# Interface mutations in a minibinder against bacterial cytidine deaminase

The target is a bacterial cytidine deaminase with the sequence: MSPTPSPAQRRRLAAAARRAARSAYAPYSKFPVGAAVLTGSGKIFAGCNVENASYGLCNCAERTAIFSAVAAGEREVRAVAVYTPTPHPTLPCGACRQVINEFGPEAVVLCLCDTEGTEEETLPGLLPGAFGPADLLTAPARTDKRRQRPAVR

The starting minibinder has the sequence: GKYERDVEAIRNSFVYLVLQHGMSKRRMVQRFAKNVAKGYIRREDARRVAREILRDNGLEDDEELFRRIMEAVERQ

Backbone model:
Amino acid sequence: MSPTPSPAQRRRLAAAARRAARSAYAPYSKFPVGAAVLTGSGKIFAGCNVENASYGLCNCAERTAIFSAVAAGEREVRAVAVYTPTPHPTLPCGACRQVINEFGPEAVVLCLCDTEGTEEETLPGLLPGAFGPADLLTAPARTDKRRQRPAVR
Amino acid sequence: GKYERDVEAIRNSFVYLVLQHGMSKRRMVQRFAKNVAKGYIRREDARRVAREILRDNGLEDDEELFRRIMEAVERQ
């Protein structure tokens, strides 16, 4: 059982995410994004989005931060802070939901913007607008059916 | 002013989501309508900004997508 981040850890994550956006390489979208992850060991890793002319090679800030943590030997993500240069924190930071879920299925996600306000979400609630909470809740039933099927030999 | 910069940030976010995450046309419709419903894009600007977003993403000729976006805005 991993503890939720402390107020001090939340402040450090937010600051790291905002700083990381300054390094973004986003000439195509003009949308610099920064992220920071708090790992199970208490360390913080930062990342920014890095775009590519070949769109499949673009790498988001969250993945940059998570992959840096994994490269350093970390495996558990307790929290992710994501900064976007927007006026309100309701803009989604969770298009990388699946990557975050791989390492932190209960991770706290801090959504930051150009105001001092911070929106806090849990991974299950991240970006519910596209599919909503009901879409997330319906997936396990299909998986349970597949678990009962015998292996093909 | 601030509103115009905020709208530009929203436009840029659509380019980002298409580039970075392969955002589908259906999700584009949903996300735009949500921005209008939340008041980040004024309803009086919705038609113009929708056209700008489609142009930003090379979709300026997709009249069906434009229609779908505007229908979703009306339902809000």

All structures and effects described here are predictions from a model, and none has been examined by experiment.

## Binder helix 2 and the contact face of helix 1

The first mutation, p.Gln30Met, is expected to leave the strength of the complex about unchanged. Neither glutamine nor methionine at this helix 2 position makes lasting contact with the target. Elsewhere, binder Gln20 gains a hydrogen bond to the backbone of target Cys60, and binder Asn35 to target His88, without evident benefit. The starting design is retained.

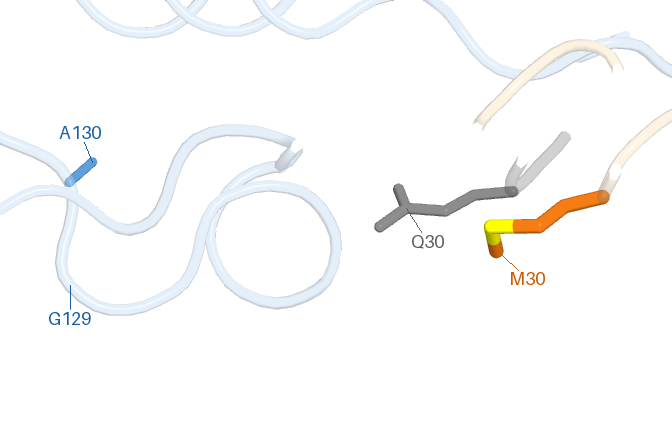
Binder mutation p.Gln30Met, with the old side chain in gray, the new one in orange, and target Gly129 and Ala130 in blue. In every panel, a dashed line is a polar contact in that particular model; the text follows the consensus of the predictions, so the two can differ.

Engineered into the starting design, p.Tyr16Ser + p.Asn35Val loosens predicted binding. Binder Tyr16, on helix 1, lies against target Phe31, Val33 and Asn49, whereas Asn35 on helix 2 has no regular partner. The candidate cannot be placed reliably on the target and is dropped. Loss of the aromatic ring is a plausible cause, although the two mutations are not separated.

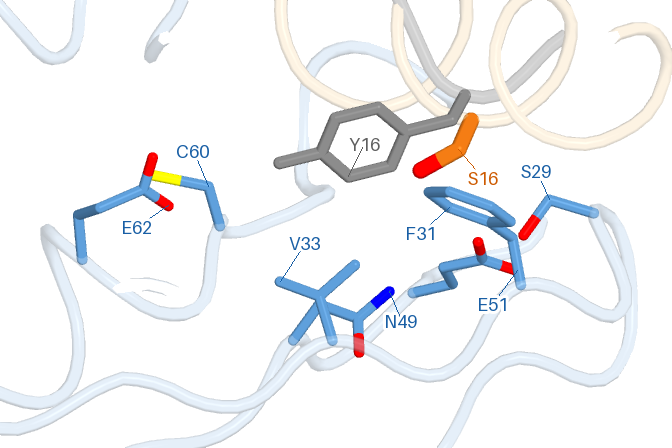
Binder mutation p.Tyr16Ser near target Phe31, Val33 and Asn49.

The p.Asp6Ser + p.Arg27Glu + p.Tyr40Arg candidate is predicted to bind more weakly than the starting design. Originally, Asp6 on binder helix 1 rests against target Pro87, Tyr40 in a binder loop meets target His88, and Arg27 on helix 2 has no stable contact. All three mutations alter charge, and with the new binding mode uncertain, none can be singled out. None is kept.

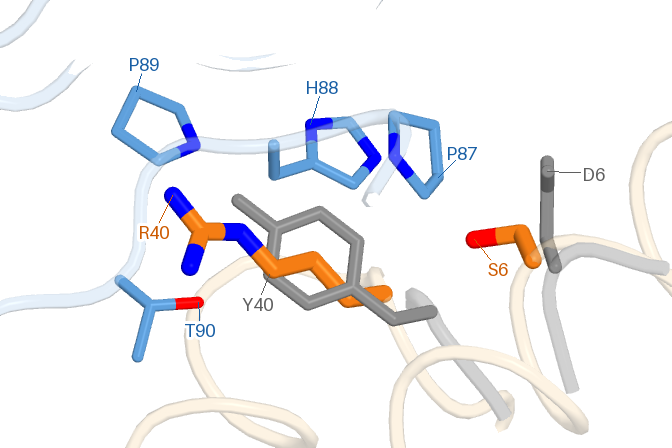
Binder mutations p.Tyr40Arg and p.Asp6Ser beside target Pro87 to Thr90.

The pair p.Gln20His + p.Arg27Phe is expected to leave the complex about as stable as before. Binder Gln20, on helix 1, lies along target Cys58, Asn59 and Cys60 and hydrogen bonds to the Asn59 backbone. Histidine instead touches target Glu51 and Cys58 and hydrogen bonds to Glu51, while binder Phe27 finds no partner. One polar interaction appears to substitute for another, and the starting design stays.

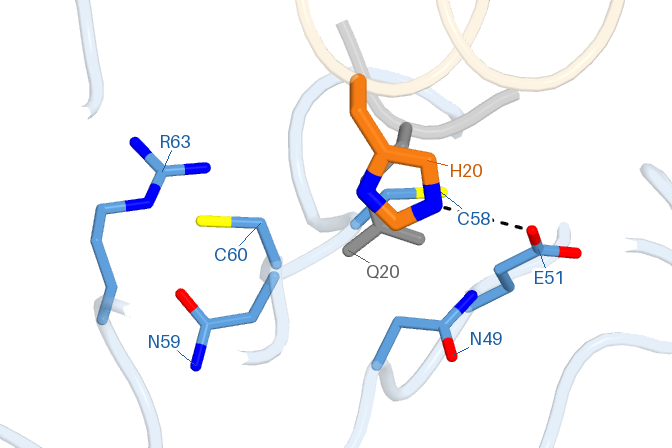
Binder mutation p.Gln20His among target Glu51, Cys58, Asn59 and Cys60.

Introduced alone, p.Tyr16Lys loosens modelled binding and is discarded. A flexible, charged chain replaces the ring that lay against target Phe31, Val33 and Asn49, and no dependable bound arrangement emerges. Lysine probably suits the nonpolar faces of the phenylalanine and valine poorly, since burying its charge would be costly.

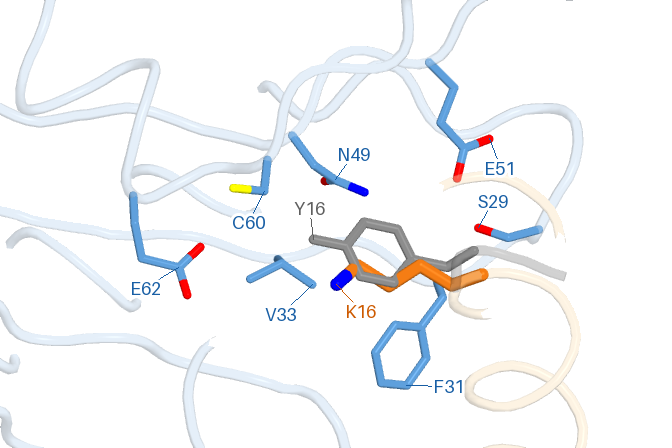
Binder mutation p.Tyr16Lys with target Phe31, Val33 and Asn49.

The p.Tyr16Met candidate is likewise predicted to bind more weakly than the starting design. Its placement is uncertain, although methionine is nonpolar and could in principle accompany target Phe31 and Val33. Hydrophobicity alone therefore seems insufficient, and the flat shape or the hydroxyl of tyrosine may matter. Binder Tyr16 is retained.

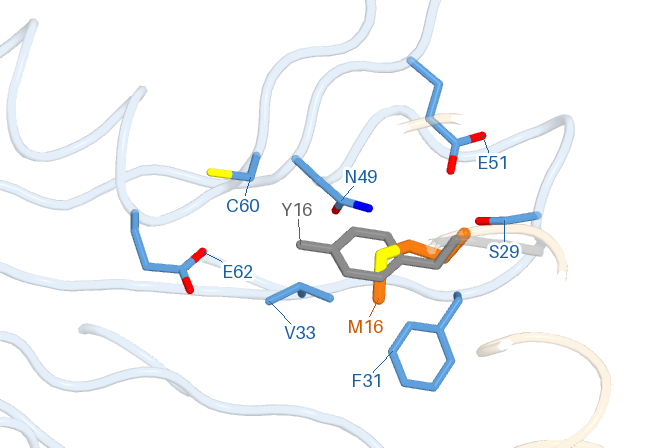
Binder mutation p.Tyr16Met opposite target Phe31, Val33 and Asn49.

The combination p.Tyr16Met + p.Gln30Met is expected to weaken the complex greatly, and it is set aside. The ring facing target Phe31 and Val33 is again missing, and the binder has no well-defined position. The contacts do not explain why p.Gln30Met, about neutral alone, should deepen the loss.

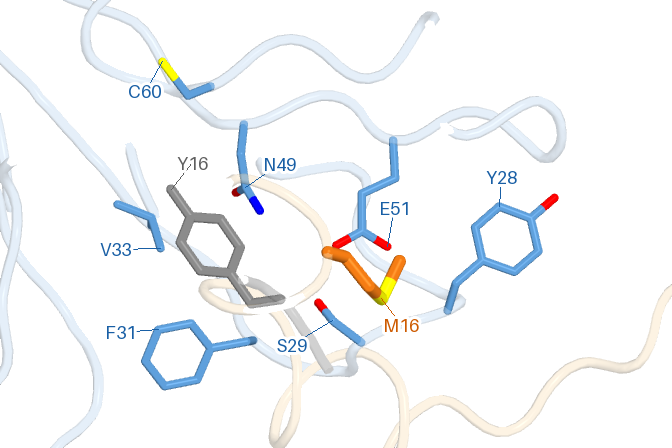
Binder mutation p.Tyr16Met near target Phe31, Val33 and Asn49, with the candidate laid onto the earlier design's pose.

## The target loops around Cys58 and Cys93

Built into the starting design, p.Asp6Thr + p.Gln20Met + p.Tyr40Phe tightens predicted binding, giving a new best design so far. Binder Thr6 keeps the contact with target Pro87, and Phe40 reaches Pro87 as well as His88. Binder Met20 still lies along target Cys58, Asn59 and Cys60, but lacks the backbone hydrogen bond of glutamine. The binder also shifts, so that its Leu19 leaves target Tyr28 and Ser29 for Glu51 and Cys58. Each new side chain is less polar than its predecessor, which may ease burial against these loops, but their individual contributions are unknown. All three are carried forward.

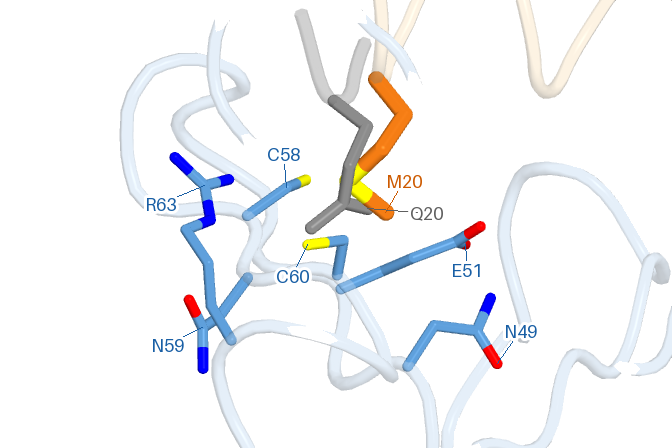
Binder mutation p.Gln20Met alongside target Cys58, Asn59 and Cys60.

In this new background, the p.Tyr16Met candidate is again expected to bind more weakly than the best design so far. Binder Tyr16 now contacts target Phe31 and Val33, and replacing it leaves the binding mode unresolved. The preference for tyrosine thus appears to survive the shift, and the mutation is not adopted.

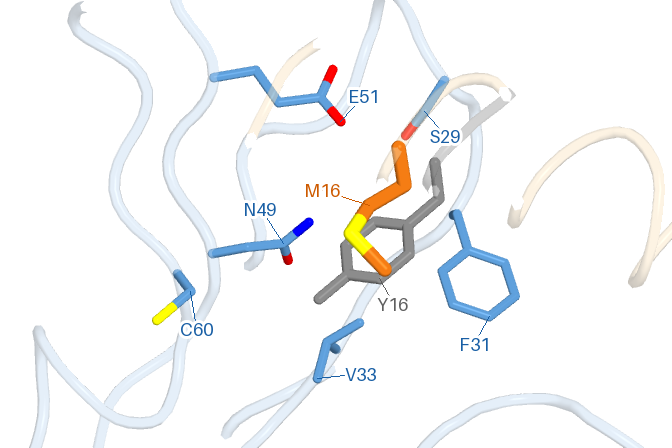
Binder mutation p.Tyr16Met with target Ser29, Phe31 and Val33.

The mutation p.His21Leu is expected to weaken the complex. Histidine and leucine at this helix 1 position both touch target Cys93, so the contacts alone do not account for the difference. The flat, polar imidazole may fit the site better than a branched hydrocarbon, and binder His21 stays.

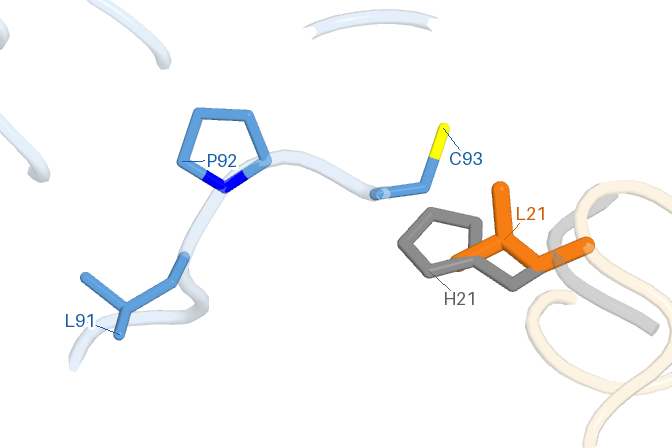
Binder mutation p.His21Leu next to target Leu91, Pro92 and Cys93.

Engineered into the best design so far, p.Leu19Met tightens computed binding and is carried forward. Leu19 on binder helix 1 contacts target Glu51, Cys58 and the helical residue Tyr55. Methionine keeps these partners and also reaches target Tyr28, which was lost in the earlier shift. Its longer, unbranched chain probably spans the distance between the two tyrosines more easily, and its polarizable sulfur is well suited to aromatic neighbours.

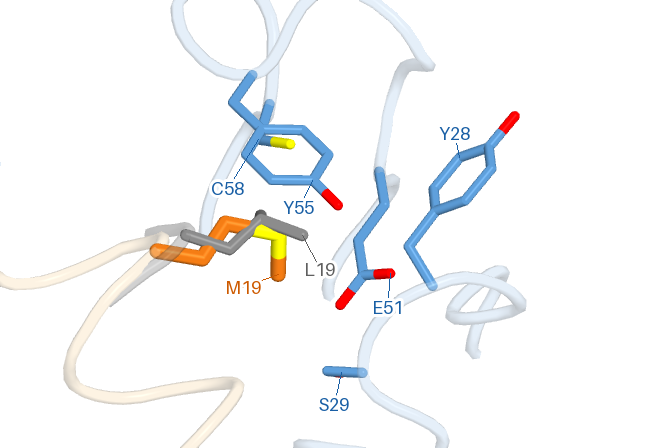
Binder mutation p.Leu19Met among target Tyr28, Glu51, Tyr55 and Cys58.

## The target loops around His88 and Phe31

The p.Arg31Gln candidate is predicted to bind far more weakly than the best design so far. Arg31 on binder helix 2 donates a hydrogen bond to target Thr90, and with glutamine the complex is no longer modelled with confidence. Glutamine is shorter and uncharged, so the reach or the charge of arginine may be what matters. The arginine is kept.

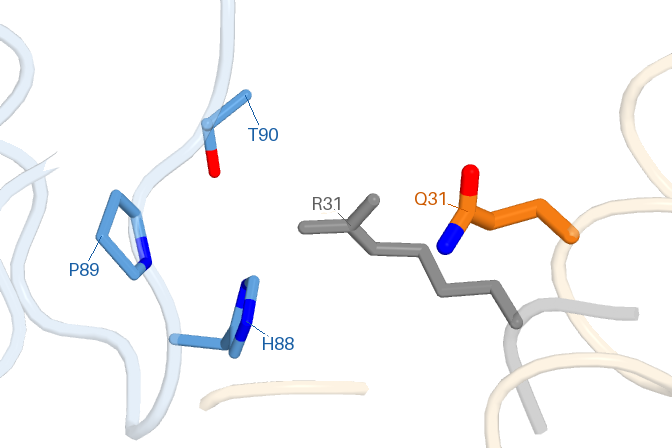
Binder mutation p.Arg31Gln beside target His88, Pro89 and Thr90.

The conservative mutation p.Lys38Arg is expected to make little difference to the strength of the complex. Lys38 on binder helix 2 has no persistent partner, whereas arginine hydrogen bonds to target His88. Such a bond may do little more than replace interactions with water, and the mutation is not taken up.

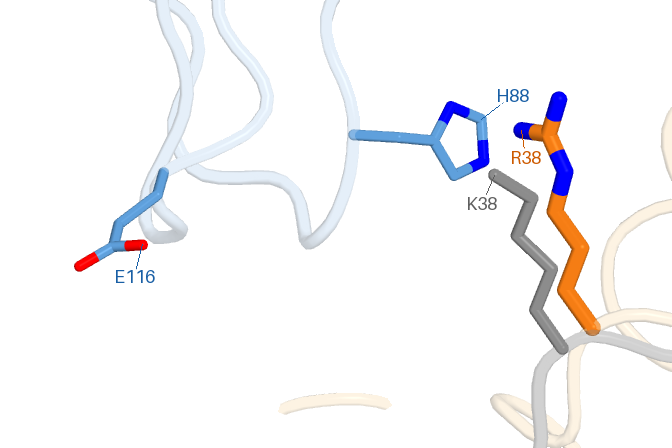
Binder mutation p.Lys38Arg with target His88 and Glu116.

Introduced together, p.Asn12Tyr + p.Tyr16Phe + p.Met19Val loosen predicted binding severely. Beforehand, binder Asn12 touches target Lys30 and Phe31 and hydrogen bonds to the Lys30 backbone, Tyr16 meets target Phe31 and Val33, and Met19 spans target Tyr28, Glu51, Tyr55 and Cys58. Helix 1 thus loses an amide, a hydroxyl and a long side chain at once. The candidate has no trustworthy placement and is discarded, leaving open whether binder Phe16 alone would be tolerated.

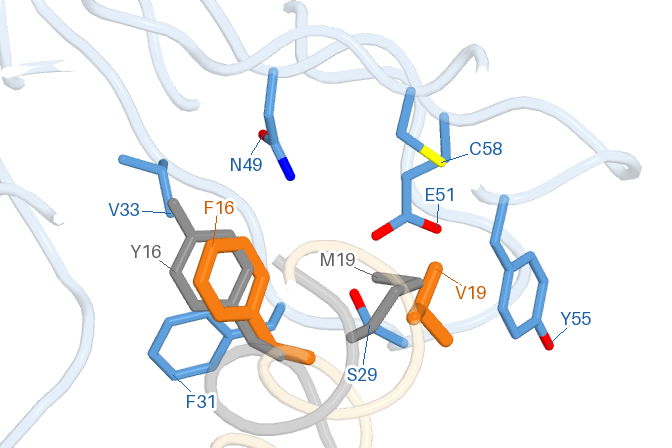
Binder mutations p.Tyr16Phe and p.Met19Val facing target Phe31, Val33, Glu51, Tyr55 and Cys58.

The p.Val15Asn + p.Asn35Met candidate is expected to show weaker binding than the best design so far. On helix 1, binder Asn15 preserves the contact of valine with target Ser29 and adds a hydrogen bond to the backbone of target Tyr28. Binder Asn35, however, hydrogen bonds to target His88 in this background, and methionine there makes no lasting contact. That loss may outweigh the gain, or the low helix propensity of asparagine may tell at position 15. Neither mutation is kept.

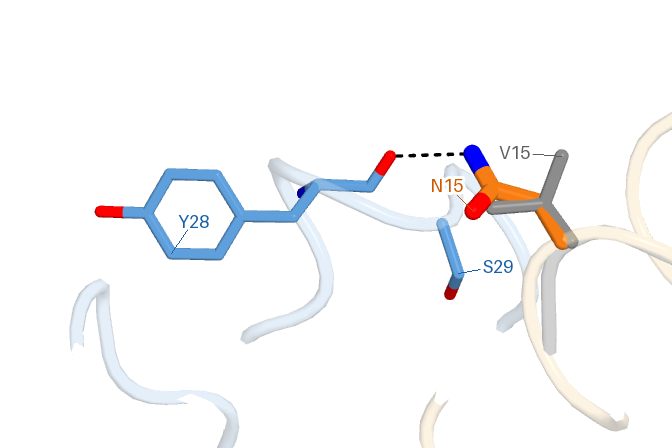
Binder mutation p.Val15Asn next to target Tyr28 and Ser29.

## Binder position 20 and its companions on helix 1

The pair p.Ala9Met + p.Met20Tyr is expected to strengthen the complex greatly, and both mutations enter the best design so far. Binder Ala9 only grazes target Phe31 and Pro85, whereas Met9 settles against Pro85. Binder Tyr20 keeps the contacts of methionine with target Cys58 and Cys60, gives up Asn59, and both touches and hydrogen bonds to Asn49 and Glu51. Tyrosine plausibly suits this mixed surface because its ring supplies packing while its hydroxyl can donate and accept hydrogen bonds. The gain nevertheless belongs to the pair.

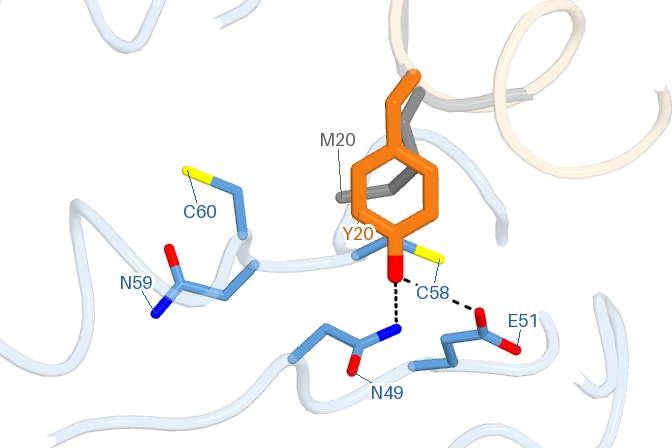
Binder mutation p.Met20Tyr among target Asn49, Glu51, Cys58, Asn59 and Cys60.

Engineered into that design, p.Ile10Phe + p.Tyr20Met + p.His21Arg loosens modelled binding sharply and is discarded. Binder Ile10 rests on target Pro87, a contact that phenylalanine does not sustain. Met20 returns to target Cys58, Asn59 and Cys60, forfeiting the hydrogen bonds to Asn49 and Glu51. Binder Arg21 touches target Cys93 as histidine does, and Met19 picks up target Cys58. The missing hydrogen bonds probably contribute, though each of the mutations could carry a cost.

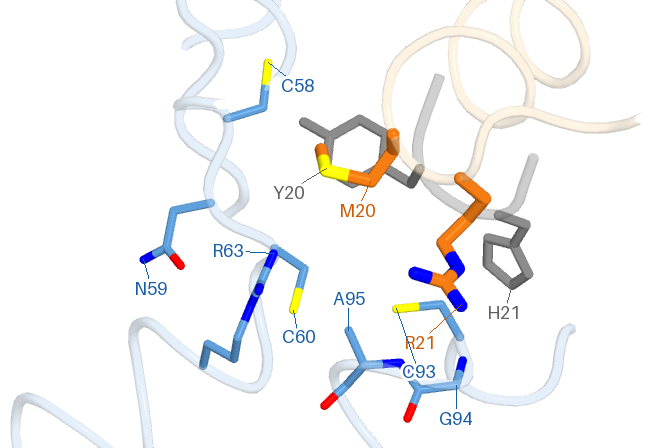
Binder mutations p.Tyr20Met and p.His21Arg with target Cys58, Asn59, Cys60 and Cys93.

The p.Tyr20Met + p.His21Ile candidate is also predicted to bind far more weakly than the best design so far, and is not kept. Binder Met20 again trades target Asn49 and Glu51 for Asn59, while Ile21 stays against target Cys93. Added contacts of binder Tyr16 with target Asn49, and of Met19 with target Cys58, do not compensate. The result is consistent with an important role for Tyr20 but does not isolate it, since replacing His21 with leucine is unfavorable by itself.

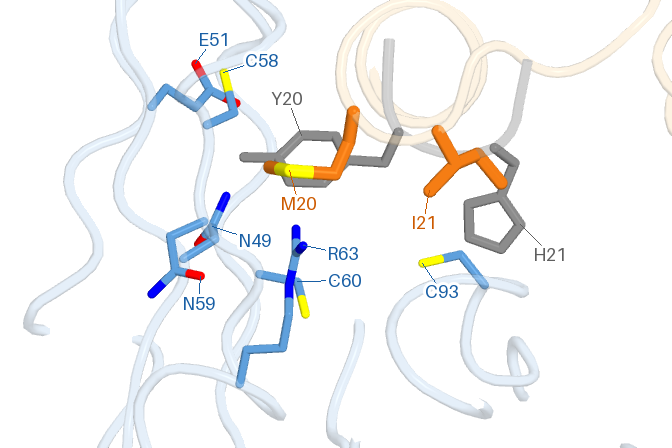
Binder mutations p.Tyr20Met and p.His21Ile near target Asn49, Glu51, Cys58, Cys60 and Cys93.

## The interface as a whole

The best design overall carries p.Asp6Thr + p.Ala9Met + p.Leu19Met + p.Gln20Tyr + p.Tyr40Phe. Its interface is modelled with confidence, and its predicted binding is far stronger than that of the starting design.

Its sequence is: GKYERTVEMIRNSFVYLVMYHGMSKRRMVQRFAKNVAKGFIRREDARRVAREILRDNGLEDDEELFRRIMEAVERQ

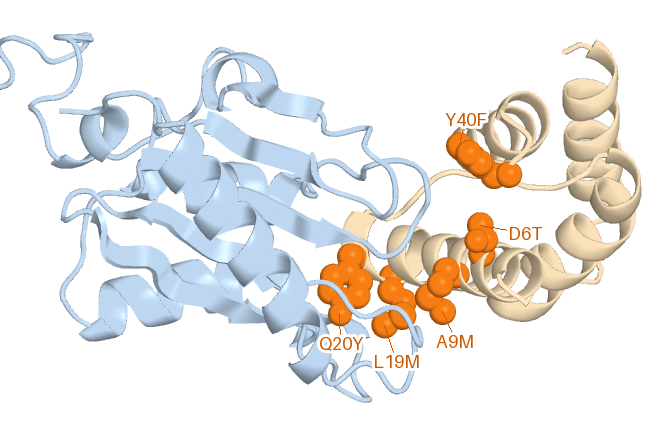
The whole final complex, with the target in pale blue, the binder in pale orange, and side chains that differ from the start as orange spheres.

The predictions favor a binder whose helix 1 carries most of the interface. At binder position 16 they favor tyrosine against target Phe31 and Val33, and at position 19 a flexible methionine reaching target Tyr28 and Tyr55. They also favor Tyr20, hydrogen bonded to target Asn49 and Glu51, together with Met9 against target Pro85. Around target Pro87 and His88, the preferred design presents the uncharged side chains Thr6, Ile10 and Phe40, although none is assessed alone. It also retains binder Asn12 at the backbone of target Lys30, and His21 beside target Cys93.

The predictions disfavor serine, lysine or methionine at binder position 16, leucine at position 21, and combinations that exchange Tyr20 for methionine. They also disfavor glutamine in place of binder Arg31, even though its bond to target Thr90 is not among the final contacts. An added hydrogen bond does not by itself ensure a predicted gain, and the favored side chains mostly combine close packing with polar groups placed where the target can answer them.